# A minibinder at the strand edge of a ferredoxin-like domain

The target was a DAHP synthase ferredoxin-like domain-containing protein from Prosthecochloris, possibly just one domain of it.

Target sequence: MGLENFIVQVNNRCSRQEFASIIDNVRKAGGEIVAQLPDQSTLIITIESSLKKQIEAMPLVELVGGIRIQPKPLRRIQVRQRSTQ

The site ran along the target strand from L63 to P73 and on to L74. It also included I7, Q9, T42 and I44 on other strands, and the helical residues Q40, K52 and K53.

Starting 74-residue minibinder: SNLDLKISLKKEDGKVVFVLIVNGTTLIFIDNPKGRDVKSFRDADGRLVIVEVYMILDSDGDPHVDVIILIEQN

Backbone model:
């Protein structure tokens, strides 16, 4: 099982209808749309890694790269001045 | 604790350019093949945001970008 997240860069002259068609084709291939970023001509998708090349071969797709984004809370490190364990 | 992310990735002249917009702040990361790159800023709410990026090329020559975003809790 190899579901992975990919960032998909689409041609920046892509029409709204063409962008929607790319989304539909990703879904037909068994992918899930994680984020639509039309102002950046960009999709983030989840799909089996074995299907990455099918996405790369789609018309108007210029680059498919792996991406992992991990938002985490920033934890403060507390330094105790005494041993109070 | 809203997180608004916009991203783009392109490859120009063999270099990966990764643009990340975190809550309206633009960060630009240019290909760093041997390490990680770290940037920090305070967002509009005064929270410290630390962004750590690691970029490599996969076996097909395509970029793979790992991003850790550490956000101070209010």

The binder's sixth strand paired with the target backbone between G66 and L74, while its first strand lay against target I7, Q40 and L63. All structures and binding outcomes here were computed, not measured. Each candidate was made from the best design so far, called the reference, and compared with it. Changes were carried forward only where stated.

## Around target L63, G66 and K53

The first candidate changed K to R at position 11, where the lysine grazed target L63. On the matter of this change, predicted binding improved, and the candidate became the reference. Arginine made the same faint contact, so the contacts did not explain the gain.

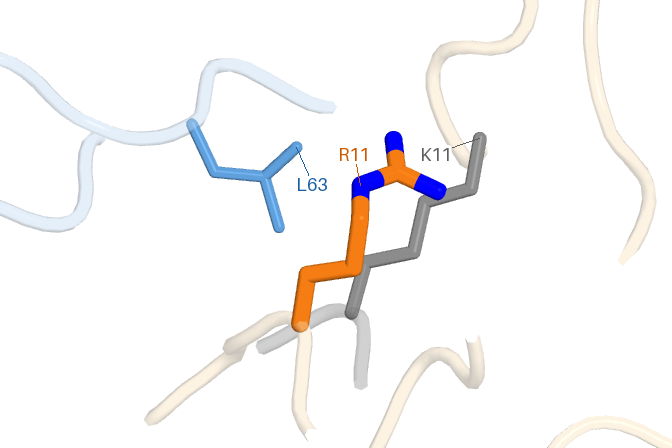
K to R at position 11 beside target L63, with the old side chain gray, the new one orange and target residues blue. The close-ups each come from a single predicted structure, whose polar contacts are dashed; only those that persist from model to model count as bonds in the text.

Next came V to Y at position 65, whose backbone hydrogen-bonded to target G66 and R68. My read on the prediction was a probable loss in affinity. Those bonds survived and binder F18 reached target I7, but binder P63 lost target L63 and G65. The ring may have been too bulky for this stretch.

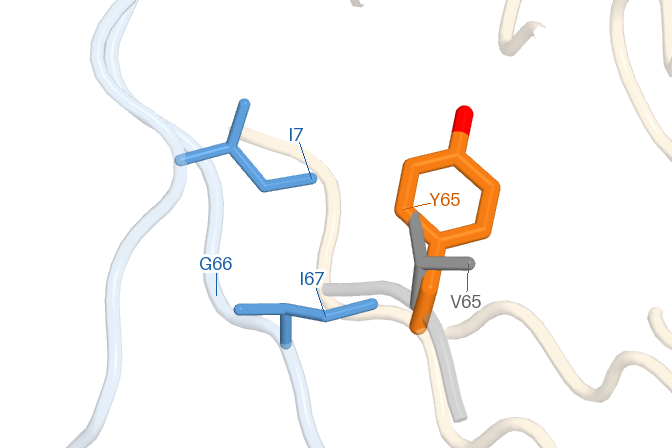
V to Y at position 65, with target I7, G66 and I67.

One candidate combined H to Y at position 64 with V to I at position 67. The histidine had rested on target G66, while the valine touched target I69 and paired with R68 and Q70. Modelled engagement of the target waned. Both replacements kept those contacts and the isoleucine added target I67, but binder F18 lost that residue and binder I7 lost target I44. Neither change could be blamed alone.

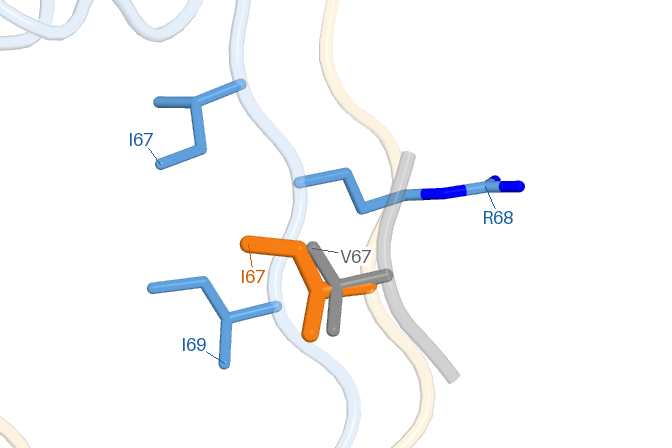
V to I at position 67, with target I67, R68 and I69.

D to E at position 60 lengthened a loop residue that formed a salt bridge with target K53. Predicted binding was essentially unaffected. The bridge remained, suggesting that either acid could reach the lysine.

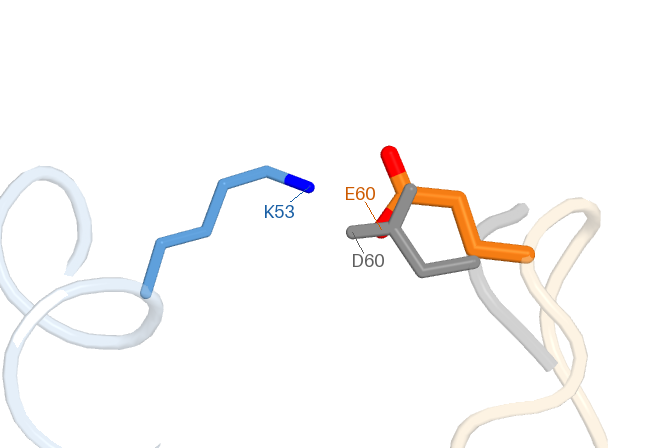
D to E at position 60, with target K53.

H to A at position 64 removed the ring lying against target G66. I read the result as a large predicted loss in affinity. Alanine only brushed that glycine. Its low preference for strands may have mattered, but the contacts alone did not account for so steep a drop.

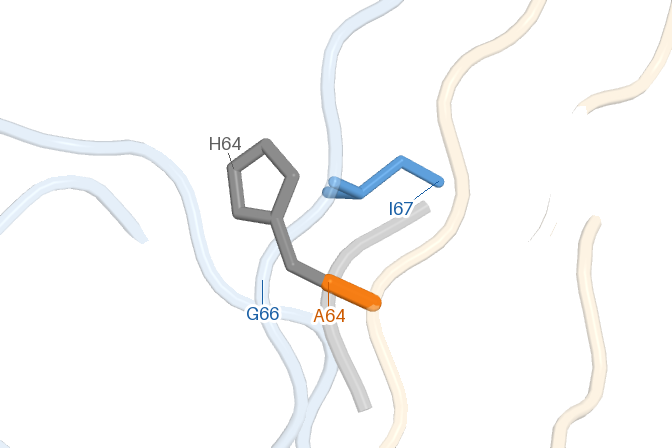
H to A at position 64, with target G66 and I67.

## Target I7 and the middle of the paired strand

L to T at position 9 replaced a side chain nestled against target I7 and L63. Computed engagement fell sharply, and the binder could not be placed reliably. A shorter, polar residue probably covered this nonpolar patch poorly.

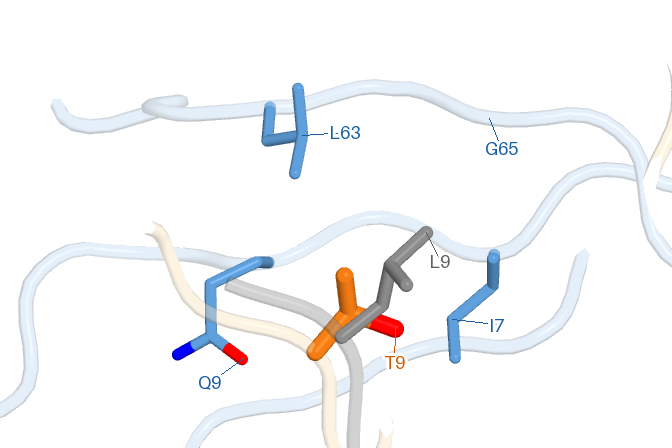
L to T at position 9, laid onto the reference's pose, with target I7, Q9, L63 and G65.

K to Y at position 10 came with V to W at position 65. The lysine had skimmed target Q9 and L63, and the valine had paired with target G66 and R68. With this pair, predicted binding suffered badly. Tyrosine found no stable contact. Tryptophan kept the backbone bonds and met target I7 and G65, while binder P63 lost G65. Crowding at position 65 was again plausible, though the effects were not separable.

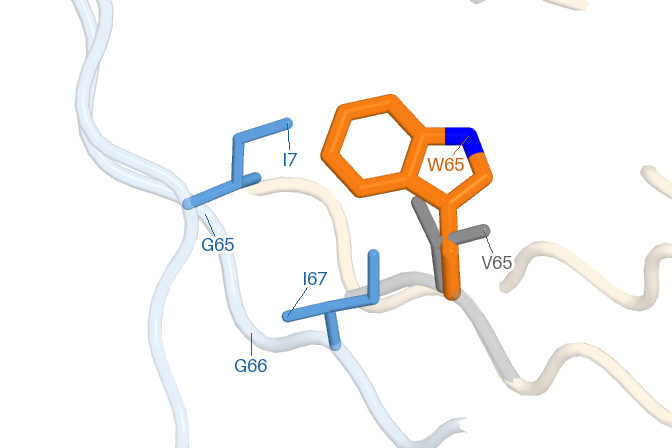
V to W at position 65, with target I7, G65, G66 and I67.

V to I at position 65 altered the same partner of target G66 and R68. My read was a probable gain in computed affinity, and this became the reference. The pairing held, and binder I7 gained a backbone hydrogen bond to target T42. Isoleucine may have suited the position by keeping valine's strand-favoring branched shape and adding less bulk than a ring.

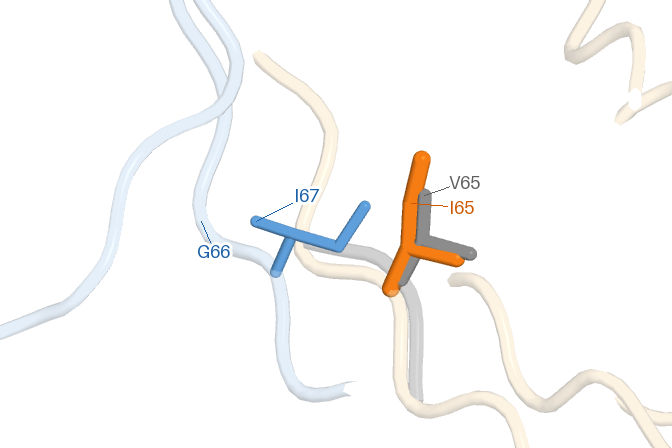
V to I at position 65, with target G66 and I67.

R to E at position 11 was combined with D to I at position 66. In the reference, the arginine now leaned on target L63, and the aspartate formed a salt bridge with target R68. Predicted engagement waned steeply. Glutamate scarcely reached L63, and isoleucine touched R68 without offering a complementary charge. Either loss could have contributed.

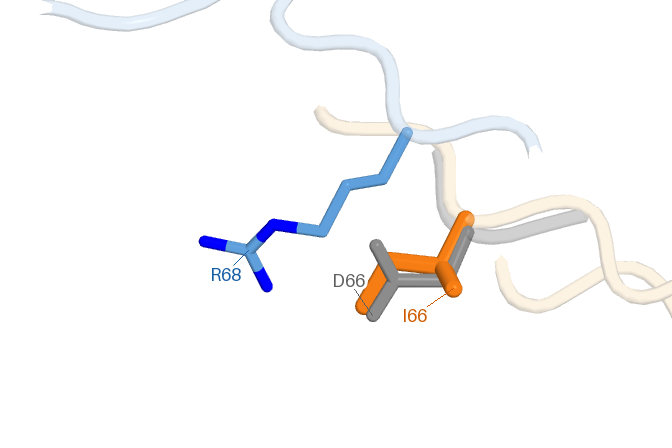
D to I at position 66, with target R68.

## The nonpolar surface from target I7 to L74

L to D at position 70 replaced a residue lying against target K72 and L74. Here, modelled binding suffered. Aspartate kept K72 but lost L74, and the backbone bond between binder I71 and target K72 disappeared. Binder L3 and L48 also lost their hold on target P71 and L74, respectively. Nonpolar coverage seemed to matter more than placing an acid near the lysine.

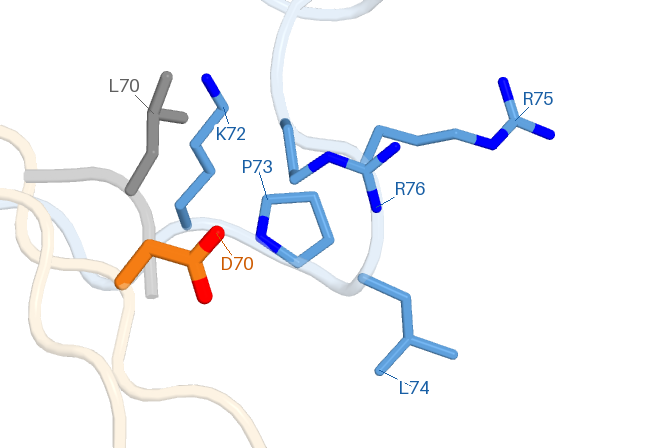
L to D at position 70, with target K72 through R76.

L to V at position 5 shortened a side chain resting on target I69. I read the prediction as probably no real difference. Valine only grazed target L37 and I69, but binder I7 reached target I69 and binder I65 reached target I67, perhaps compensating.

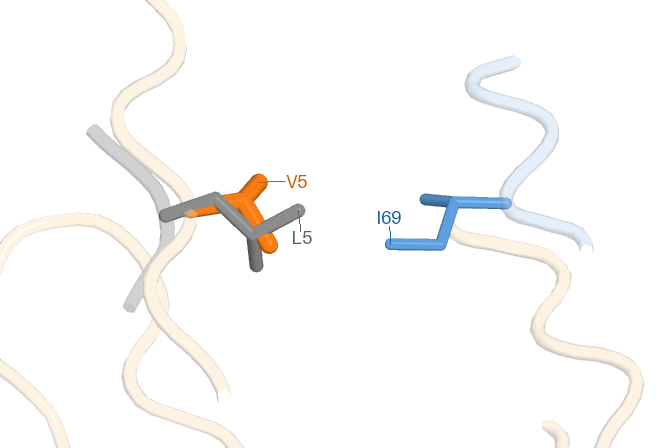
L to V at position 5, with target I69.

L to H at position 9 came with R to M at position 11. Both old residues touched target L63, and the leucine also met target I7 and made a backbone hydrogen bond to Q9. Computed engagement dropped greatly, and no dependable pose emerged. This echoed the threonine result at position 9, although the methionine could have shared responsibility.

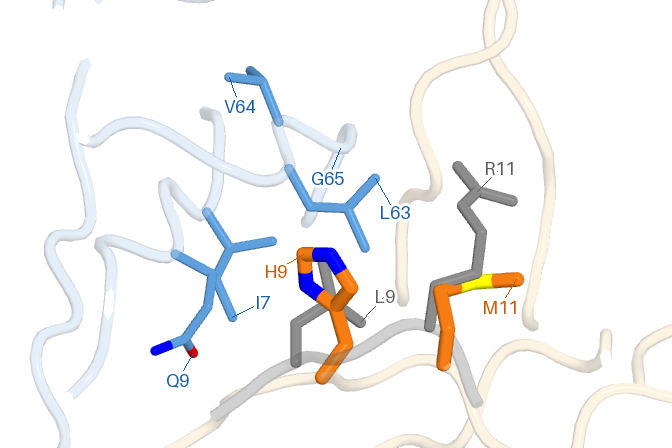
L to H at position 9 and R to M at position 11, laid onto the reference's pose, with target I7, Q9 and L63 through G65.

Another candidate joined I to M at position 7 with I to T at position 68. The former isoleucine touched target I7 and I44 and made a backbone bond to T42, while the latter brushed target Q70 and K72. On the matter of this pair, predicted binding improved, and both changes entered the reference. Methionine kept the old contacts and added target I69, while threonine settled against K72. Binder F18 gained target I7, though binder S8 slipped from Q40. A closer fit at either changed position could have explained the gain.

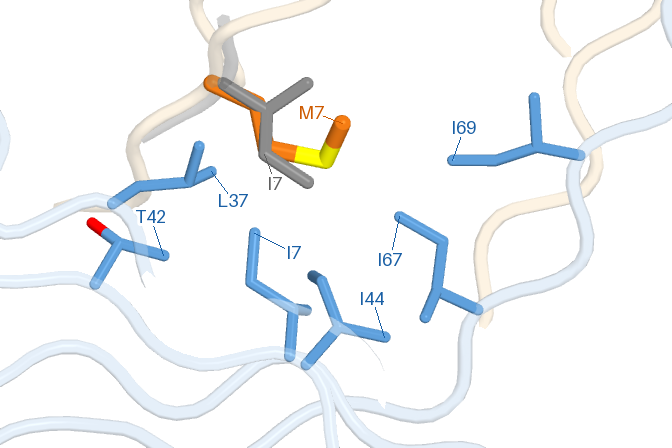
I to M at position 7, with target I7, L37, T42, I44, I67 and I69.

L to Y at position 70 revisited the residue covering target K72 and L74. My read was probably no real change in modelled affinity. Unlike aspartate, tyrosine kept both contacts, presumably because its ring supplied enough nonpolar surface.

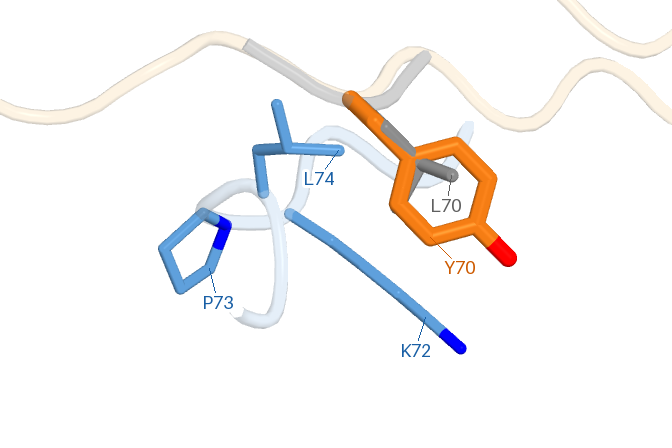
L to Y at position 70, with target K72, P73 and L74.

## The ends of the paired strand and target Q40

P to L at position 63 accompanied H to S at position 64. The proline sat against target L63 and G65 and paired with G66, which the histidine by now only skimmed. Predicted engagement persisted about unchanged. Leucine kept G65 and the backbone bond but lost target L63, and serine still grazed G66. Binder D58 lost its salt bridge to target K52, apparently at little net cost.

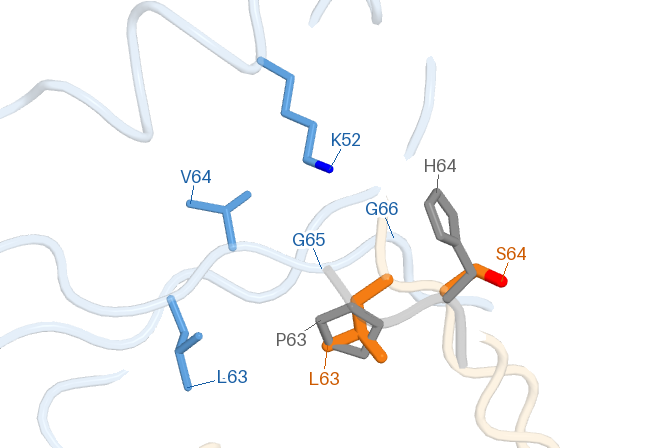
P to L at position 63 and H to S at position 64, with target K52 and L63 through G66.

E to F at position 72 replaced a loop residue that lightly touched target L74 in this reference. With this change, computed binding suffered. Phenylalanine lay against L74, but binder L48 lost that contact and binder Q73 lost target P73. The ring may have displaced more useful packing than it supplied.

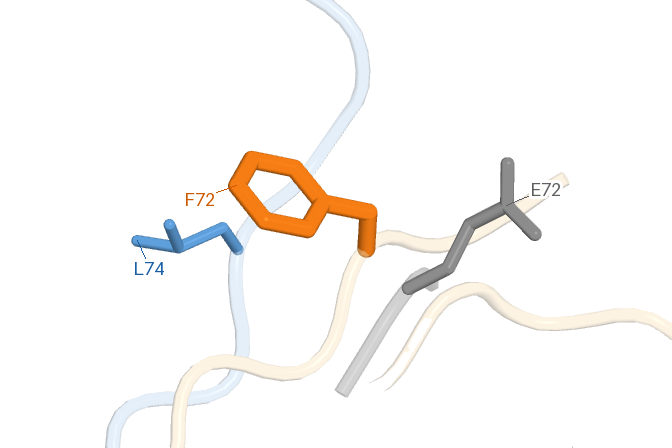
E to F at position 72, with target L74.

H to S at position 64 was then tried alone, at the faint contact with target G66. I read it as probably no real difference in predicted affinity. Serine touched G66 just as lightly, and binder P63 lost target L63. The ring therefore seemed dispensable here, so small size alone was a poor explanation for alanine's result on an earlier reference.

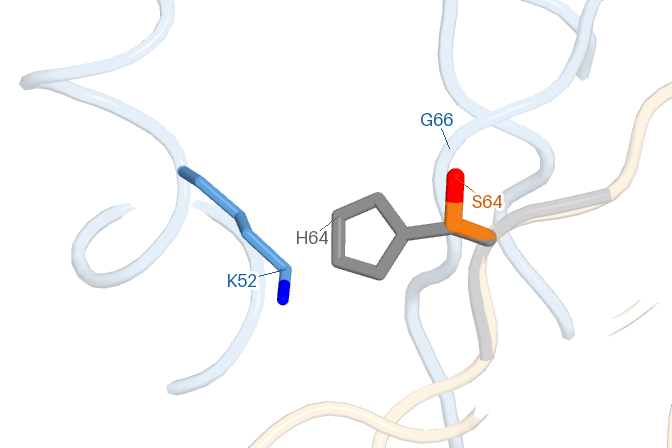
H to S at position 64, with target K52 and G66.

S to H at position 8 enlarged a residue in glancing contact with target I7, Q9, Q40 and T42. Modelled engagement held about steady. Histidine settled on Q40 and binder L9 on target Q9, perhaps offset by binder F18 losing target I7 and binder P63 losing target L63.

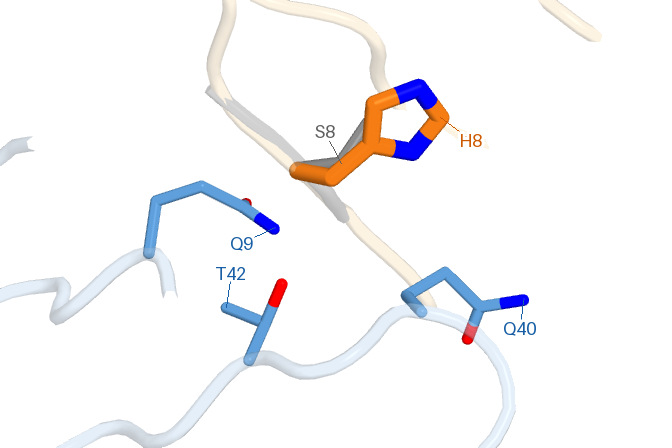
S to H at position 8, with target Q9, Q40 and T42.

K to Y at position 6 was paired with I to D at position 69. The lysine had rested on target Q40, and the isoleucine's backbone had bonded to target Q70 and K72. Predicted binding suffered severely, leaving no trustworthy pose. Aspartate favors strands poorly and may have disrupted the pairing, but neither change was tested alone.

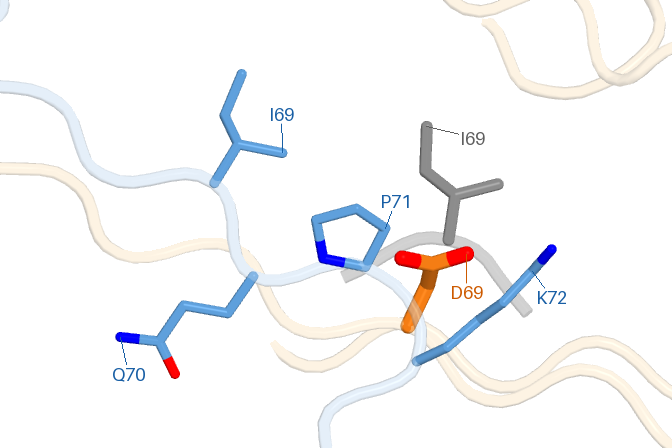
I to D at position 69, with target I69, Q70, P71 and K72.

## The interface as a whole

The best design carried K to R at position 11, V to I at position 65, I to M at position 7 and I to T at position 68. Its predicted binding was far better than that of the start, and its interface was modelled with confidence.

Final sequence: SNLDLKMSLKREDGKVVFVLIVNGTTLIFIDNPKGRDVKSFRDADGRLVIVEVYMILDSDGDPHIDVTILIEQN

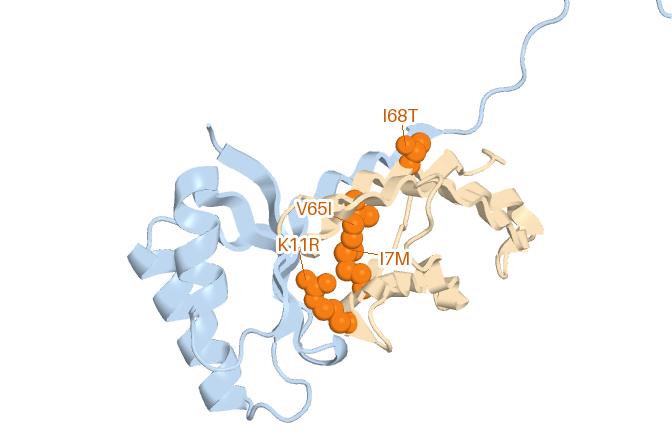
The final complex, with the target pale blue, the binder pale orange and side chains that differ from the start as orange spheres.

The predictions favored a binder strand that paired with target G66 through L74 using positions 63, 65, 67, 69 and 71, mostly with branched nonpolar residues. At binder position 65, isoleucine did better than valine, and candidates with aromatic rings did worse. They also favored leucine at binder position 9 over target I7 and L63, arginine at 11, and leucine or tyrosine at 70 over target L74. Methionine at 7 and threonine at 68 were supported only as a pair.

Binder acids faced target K52, K53 and R68, with either acid serving at position 60, and positions 5 and 8 tolerated the replacements tried. The predictions argued against a polar residue at binder position 9, alanine at 64, aspartate at 70 and phenylalanine at 72. Combined changes gave less certain warnings against removing the acid at 66 or introducing one at 11 or 69.